# Nanobody variants against a bacterial nucleotidyl transferase domain protein

The target was a bacterial polymerase nucleotidyl transferase domain-containing protein, possibly a single domain of it.

Target sequence: MNDNIINQEKITEVINRIVLGFNPDKIILFGSYATGKPTENSDLDFLIIKNSELTRPERAKELRKLLYGMKVPMDLLVYTPSEIEESINTKYSFVNEVFKTGKTVYERN

The site combined a helical surface with neighbouring strands, and the binder was a nanobody (VHH).

Starting nanobody: QLQLVESGGGLVQAGGSMRLSCAASRNIFINEMGWHRQAPGKQRELVAKILIVRIKYADSVKGRFTISRDNTKNTVYLQMNSLKVEDTAVYYCAAYDDDDGRTYWGQGTQVTVSS

Folding the sequences together gives this model.
Amino acid sequence: MNDNIINQEKITEVINRIVLGFNPDKIILFGSYATGKPTENSDLDFLIIKNSELTRPERAKELRKLLYGMKVPMDLLVYTPSEIEESINTKYSFVNEVFKTGKTVYERN
Amino acid sequence: QLQLVESGGGLVQAGGSMRLSCAASRNIFINEMGWHRQAPGKQRELVAKILIVRIKYADSVKGRFTISRDNTKNTVYLQMNSLKVEDTAVYYCAAYDDDDGRTYWGQGTQVTVSS
């Protein structure tokens, strides 16, 4: 039994807190939790799309502050729509891989 | 293999409510799940689908039907309110598998709305 596997209720809670507090355009779950095969060392991996005037590291820091106290190991990446457009036009980009293998778990509208 | 079993269908008067259930044989948390329906002589159509918190409804049922899930029971629900005669159909639970492109279907449950 893998005690370090993040349970479904916690994952749902994280997503809902991001939606309500950060108000993103889209959330994509990727990595082992998206494929349904997490291990005890797996982080919860999210790509979040929202327009922002901050640098990428600063956006992630603000999002982590919102999620303070959840005690969930997470990788949080916040891209603007224009950064997504640029990355999609780049062959073999990380963003292309996330869109190909990830699951869109929230989308505005 | 993934097995889906619908329940909760039956006869109901127009304006009434009904709740359908779909029990899955294994964990479905990361699976996109949905409800489809097929009226006599018509093609099967999407009613609603859900992936974790992402939900989509057909326009004809928006505001009247609610899809939800219970993670502890591997079960997806369709709450149907303000039912119309036009909602009469066999309702099918579906699971969409990205890896092999297959859709897994339940056996269907009949919903009949009488005026």

On the target, the site took in a helix from Gln8 to Val19, helical Tyr33 and Ala34, strand residues Leu29 and Lys103 to Glu107, and loop residue Arg108. Numbering is sequential along each chain and follows no antibody scheme. All structures and outcomes here were computed, and binding was never measured.

## 1. D98Q

D98Q, in CDR3, was predicted to improve binding over the start and became the running best. Asp98 had formed a salt bridge with target Lys103, whereas Gln98 lay against Lys103 and Thr104 and hydrogen-bonded to the Thr104 backbone. The longer, neutral amide may suit this strand better.

CDR2 shifted too. Binder Ile52 gained target Thr12, binder Val53 moved from target Ile15 to Asn16, and binder Arg54 exchanged its packing and backbone hydrogen bond with target Val105 for a hydrogen bond to the Arg108 backbone.

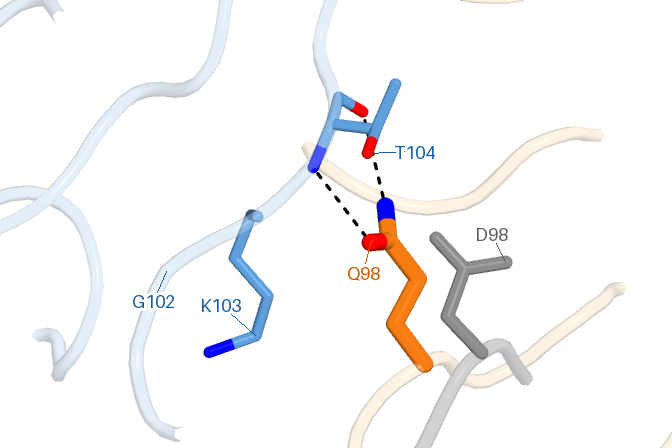
D98Q near target Lys103 and Thr104, with the old binder laid onto the new pose (old side chain gray, new orange, target blue). Dashes in these pictures mark polar contacts in a single prediction; only those that persist from model to model count as bonds in the text.

## 2. D99I

Computed binding fell sharply with D99I. In the running best, CDR3 Asp99 formed a salt bridge with target Lys103, but the mutant could not be placed reliably. Losing that charge pairing was a plausible cause.

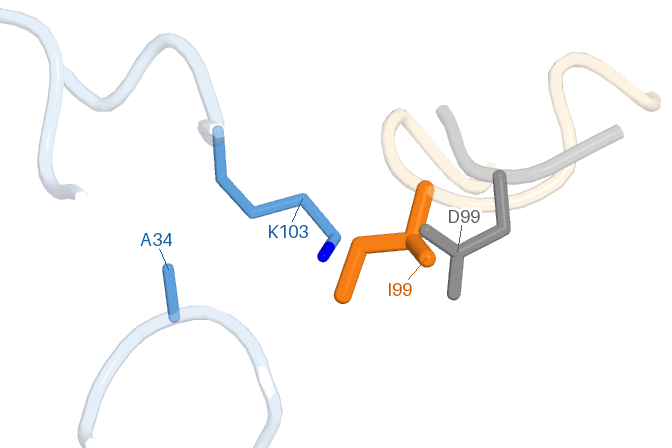
D99I laid onto the earlier pose, near target Ala34 and Lys103.

## 3. F29R

F29R made the nanobody far less likely to bind, by the model. CDR1 Phe29 had rested on target Gln8 and Ile11, and with arginine no dependable complex emerged. A flexible, charged side chain probably covers Ile11 poorly.

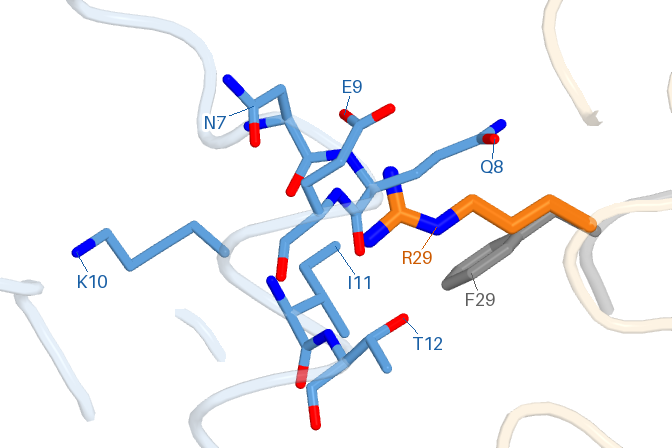
F29R on the earlier pose, beside target Gln8, Ile11 and Thr12.

## 4. L51S

L51S was predicted to impair binding severely. CDR2 Leu51 had touched target Val105, while the serine mutant's position was uncertain. A small, polar side chain would likely leave that hydrophobic surface uncovered.

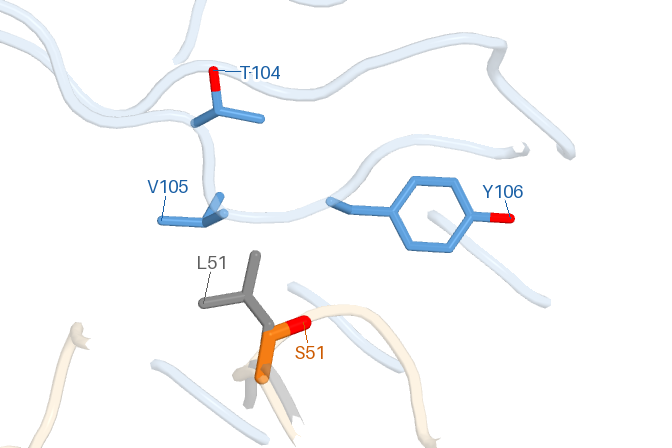
L51S overlaid on the earlier pose, with target Thr104, Val105 and Tyr106.

## 5. N27H

With N27H, computed binding dropped steeply. CDR1 Asn27 had hydrogen-bonded to target Gln8, and the mutant had no convincing placement. Histidine can also form hydrogen bonds, so its bulk or geometry may have been the obstacle.

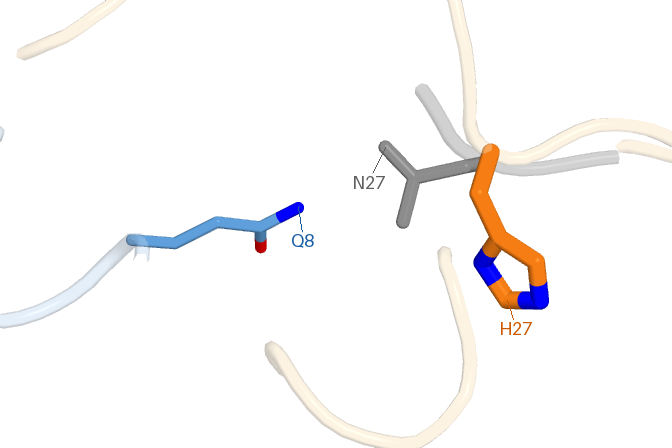
N27H on the earlier pose, next to target Gln8.

## 6. N31F

The model rated N31F much less likely to bind. CDR1 Asn31 had no persistent contact with the target, and the mutant gave no trustworthy arrangement, so the contacts did not explain the result.

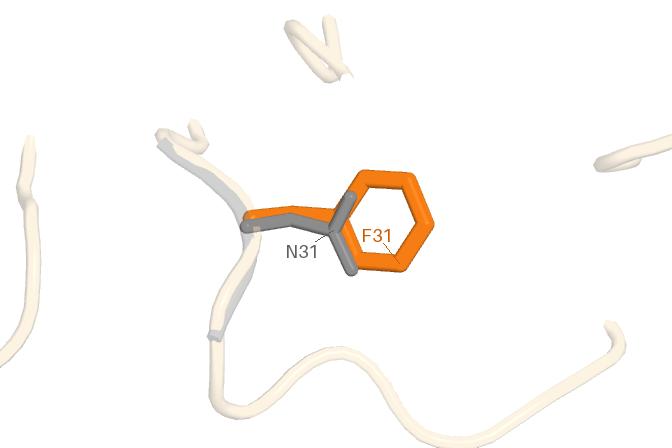
N31F, with no target residue close enough to be drawn.

## 7. I52L

I52L greatly lowered computed binding. CDR2 Ile52 had bridged the target's helix and strand, touching Thr12, Ile15 and Val105, but leucine left the binding mode unresolved. Because these side chains differ only in branching, shape appeared to matter beyond hydrophobicity.

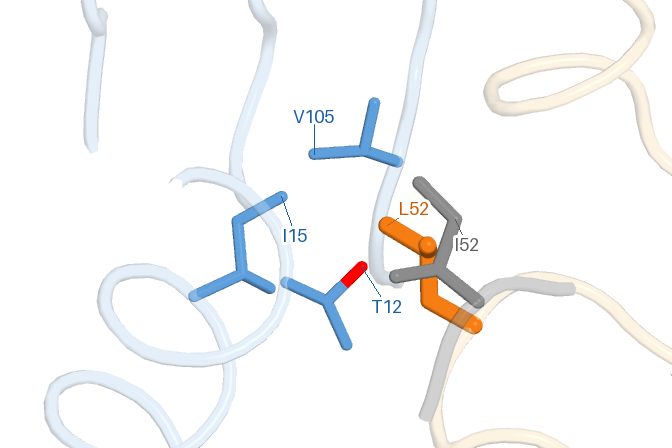
I52L among target Thr12, Ile15 and Val105.

## 8. F29L/I52N/V53I

Together, F29L/I52N/V53I were predicted to impair binding heavily. Binder Phe29 had covered target Gln8 and Ile11, Ile52 had spanned helix and strand, and Val53 had met target Asn16. The mutant could not be positioned with confidence. A polar residue at 52 may have been costly, though no edit was isolated.

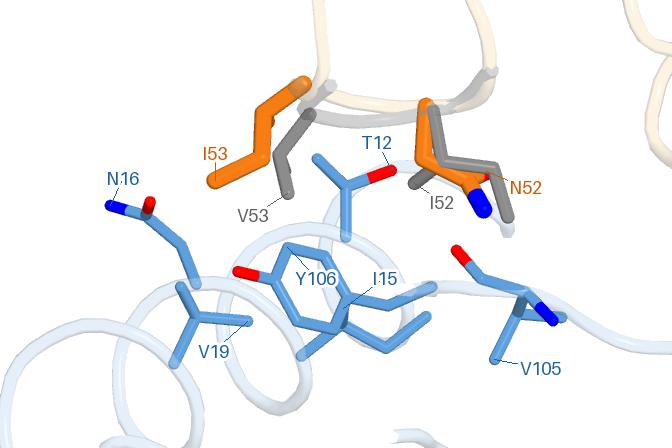
V53I and I52N laid onto the earlier pose, near target Thr12, Ile15, Asn16 and Val105.

## 9. I52E/V53F/Q98Y

I52E/V53F/Q98Y was far less likely to bind, by the model, and D98Q remained the running best. No reliable complex was obtained. The edits put a charge where the binder had met target Ile15 and Val105, added bulk by target Asn16, and removed the amide that bonded to target Thr104. Any of these could have contributed.

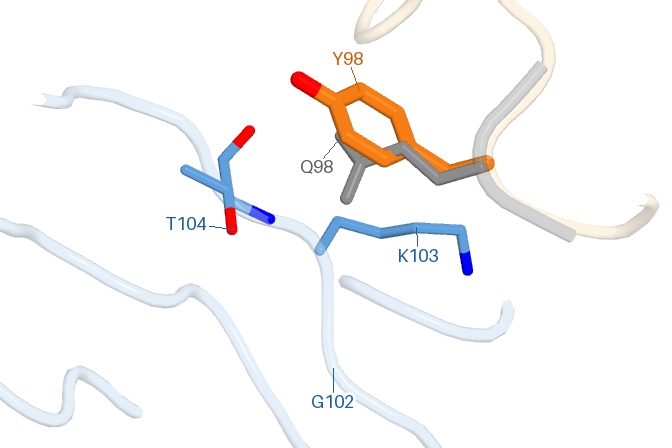
Q98Y on the earlier pose, beside target Gly102, Lys103 and Thr104.

## 10. I30W

Computed binding went up with I30W, which was carried forward. CDR1 Ile30 had reached only target Lys103, while Trp30 also lay against target Leu29 and Val105. The broad aromatic ring probably buried hydrophobic surface beyond the reach of isoleucine.

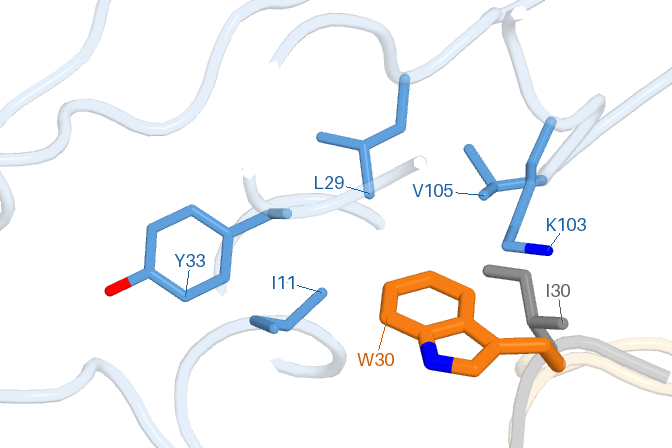
I30W with target Leu29, Tyr33, Lys103 and Val105.

## 11. W30F/N31A/R54Q

W30F/N31A/R54Q was predicted to improve binding and became the running best. Binder Phe30 kept the tryptophan's contacts and added target Ala34. Ala31, like the asparagine before it, made no lasting contact. Binder Gln54 retained arginine's packing against target Tyr106 and its hydrogen bond to the Glu107 backbone, but lost the bond to the Arg108 backbone. The smaller ring may have fitted more neatly, although the gain could not be assigned to one edit.

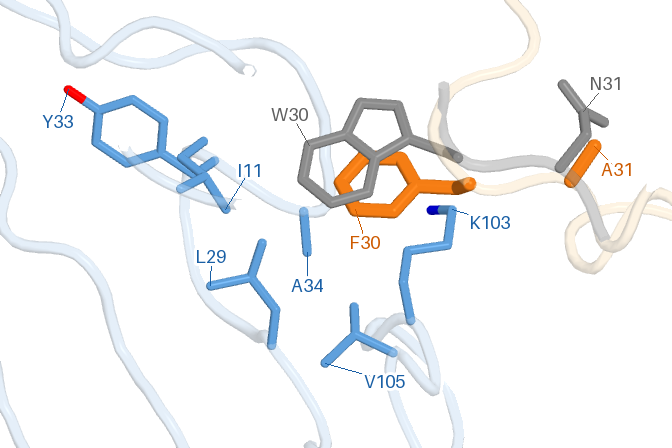
W30F and N31A, with target Leu29, Ala34, Lys103 and Val105.

## 12. N27D

N27D made binding more likely, by the model, and joined the running best. Binder Asp27 hydrogen-bonded to target Gln8, as Asn27 had, so the contacts alone did not explain the gain. A carboxylate may accept that bond more strongly while keeping nearly the same shape.

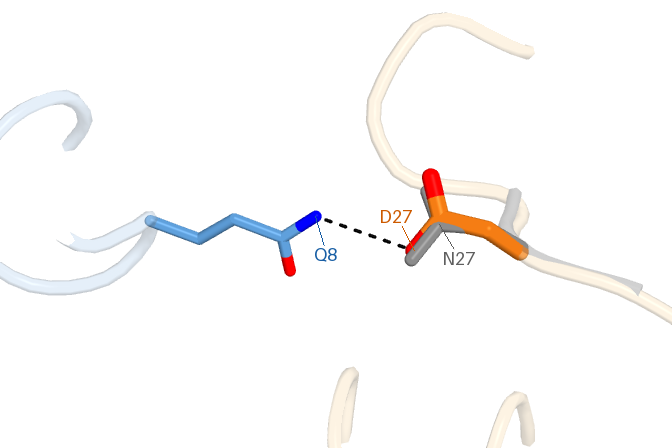
N27D beside target Gln8.

## 13. F29S

F29S sent computed binding far down. Binder Ser29 still touched target Gln8 but lost the phenylalanine's contact with Ile11, and binder Phe30 traded target Ala34 for Gln8. Together with F29R, this suggested that the helix needs a large hydrophobic partner here.

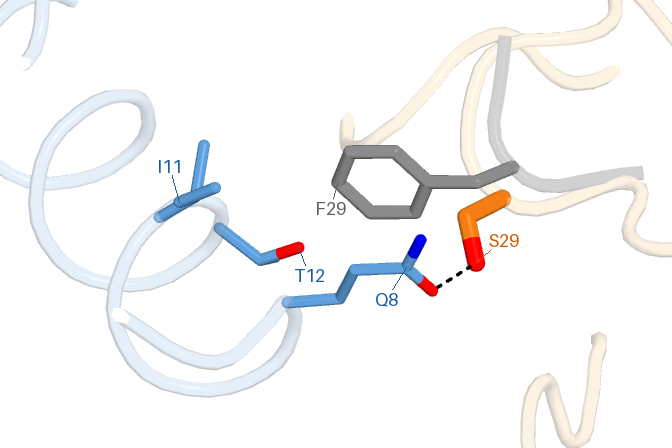
F29S near target Gln8, Ile11 and Thr12.

## 14. F30N/I52A/V53I

The model made F30N/I52A/V53I much less likely to bind, and its placement was uncertain. Binder Phe30 and Ile52 had shared target Val105 and reached target Leu29 and Ile15 respectively, while Val53 had touched target Asn16. Reduced hydrophobic packing was a likely cause, but the edits could not be separated.

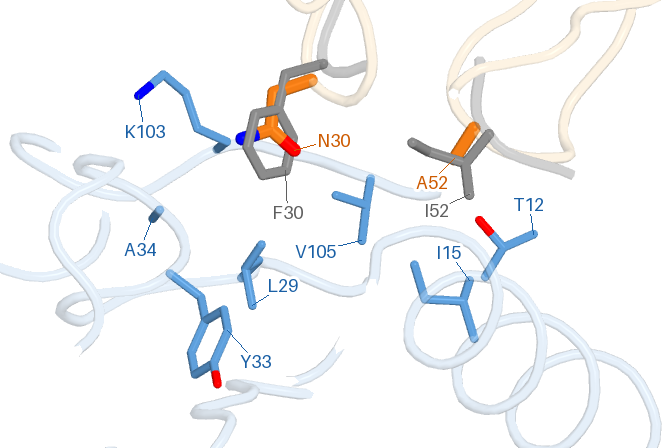
F30N and I52A, with target Ile15, Leu29, Lys103 and Val105.

## 15. D27T/L51Y/Q54L

D27T/L51Y/Q54L was predicted to impair binding greatly. Binder Thr27 kept the hydrogen bond to target Gln8. Tyr51 kept leucine's contact with target Val105, and added packing and a backbone hydrogen bond at target Thr104. Leu54 stayed against target Tyr106 but lost the bond to the Glu107 backbone.

Elsewhere, binder Val53 gained target Ile15 and framework Asn71 gained target Gln8, while binder Phe30 lost target Ala34 and binder Gln98 lost target Lys103. The new contacts apparently did not make up for the lost ones, and no single edit could be blamed.

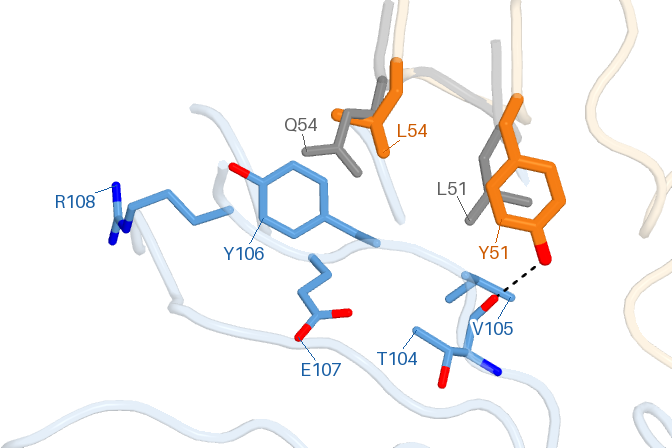
L51Y and Q54L along target Thr104 to Arg108.

## 16. D99W

Computed binding went down with D99W. Binder Trp99 leaned on target Thr35 and Lys103 but could not form the aspartate's salt bridge. That packing may have partly compensated, since the decline was milder than with D99I, although the two were made in different backgrounds.

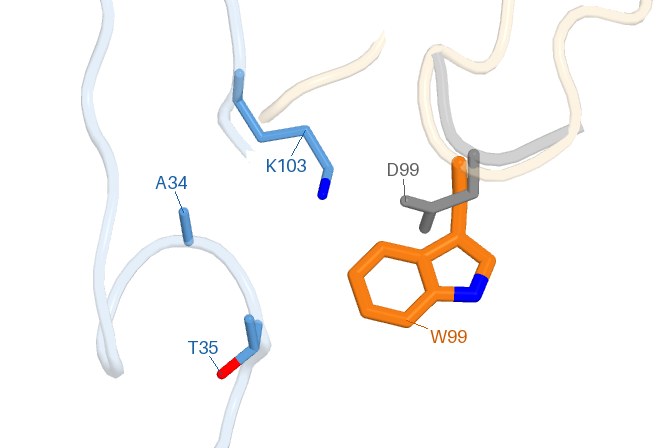
D99W near target Ala34, Thr35 and Lys103.

## 17. F30D

F30D left the nanobody far less likely to bind, by the model. Binder Asp30 stayed against target Lys103 and formed a salt bridge with it, but lost target Leu29, Ala34 and Val105. The ion pair seemed a poor substitute for covering this hydrophobic patch.

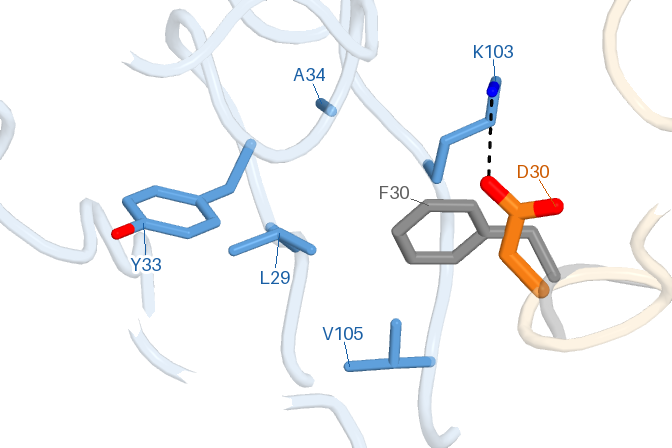
F30D with target Leu29, Ala34, Lys103 and Val105.

## The overall best and what the target wants

Mutant 12 was the overall best. It carried N27D/I30F/N31A/R54Q/D98Q, had a confidently modelled interface, and was predicted to bind far better than the start.

Final nanobody: QLQLVESGGGLVQAGGSMRLSCAASRDIFFAEMGWHRQAPGKQRELVAKILIVQIKYADSVKGRFTISRDNTKNTVYLQMNSLKVEDTAVYYCAAYDQDDGRTYWGQGTQVTVSS

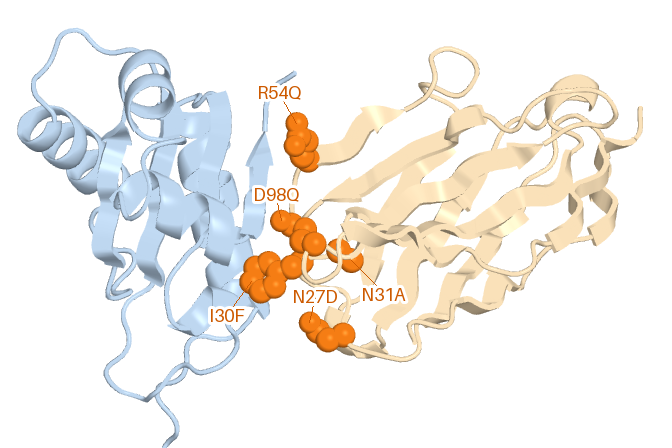
The final complex, with the target pale blue, the binder pale orange and side chains that differ from the start as orange spheres.

The predictions favored a hydrophobic centre built from CDR1 and CDR2. Binder Phe29 covered target Gln8 and Ile11, and an aromatic ring at binder position 30 covered target Leu29, Ala34, Lys103 and Val105. Binder Leu51 met target Val105, and the β-branched Ile52 linked that residue to the target helix.

Around this centre, they favored specific polar partners on the binder: Asp27 for target Gln8, Gln98 for the target's Thr104 backbone, and Asp99 for target Lys103. Binder Val53 met target Asn16, and Gln54 met target Tyr106 and the Glu107 backbone, but neither position was varied alone.

The predictions argued against small polar or charged replacements in the centre, leucine at 52, histidine at 27, phenylalanine at 31, and hydrophobic side chains in place of the acid at 99.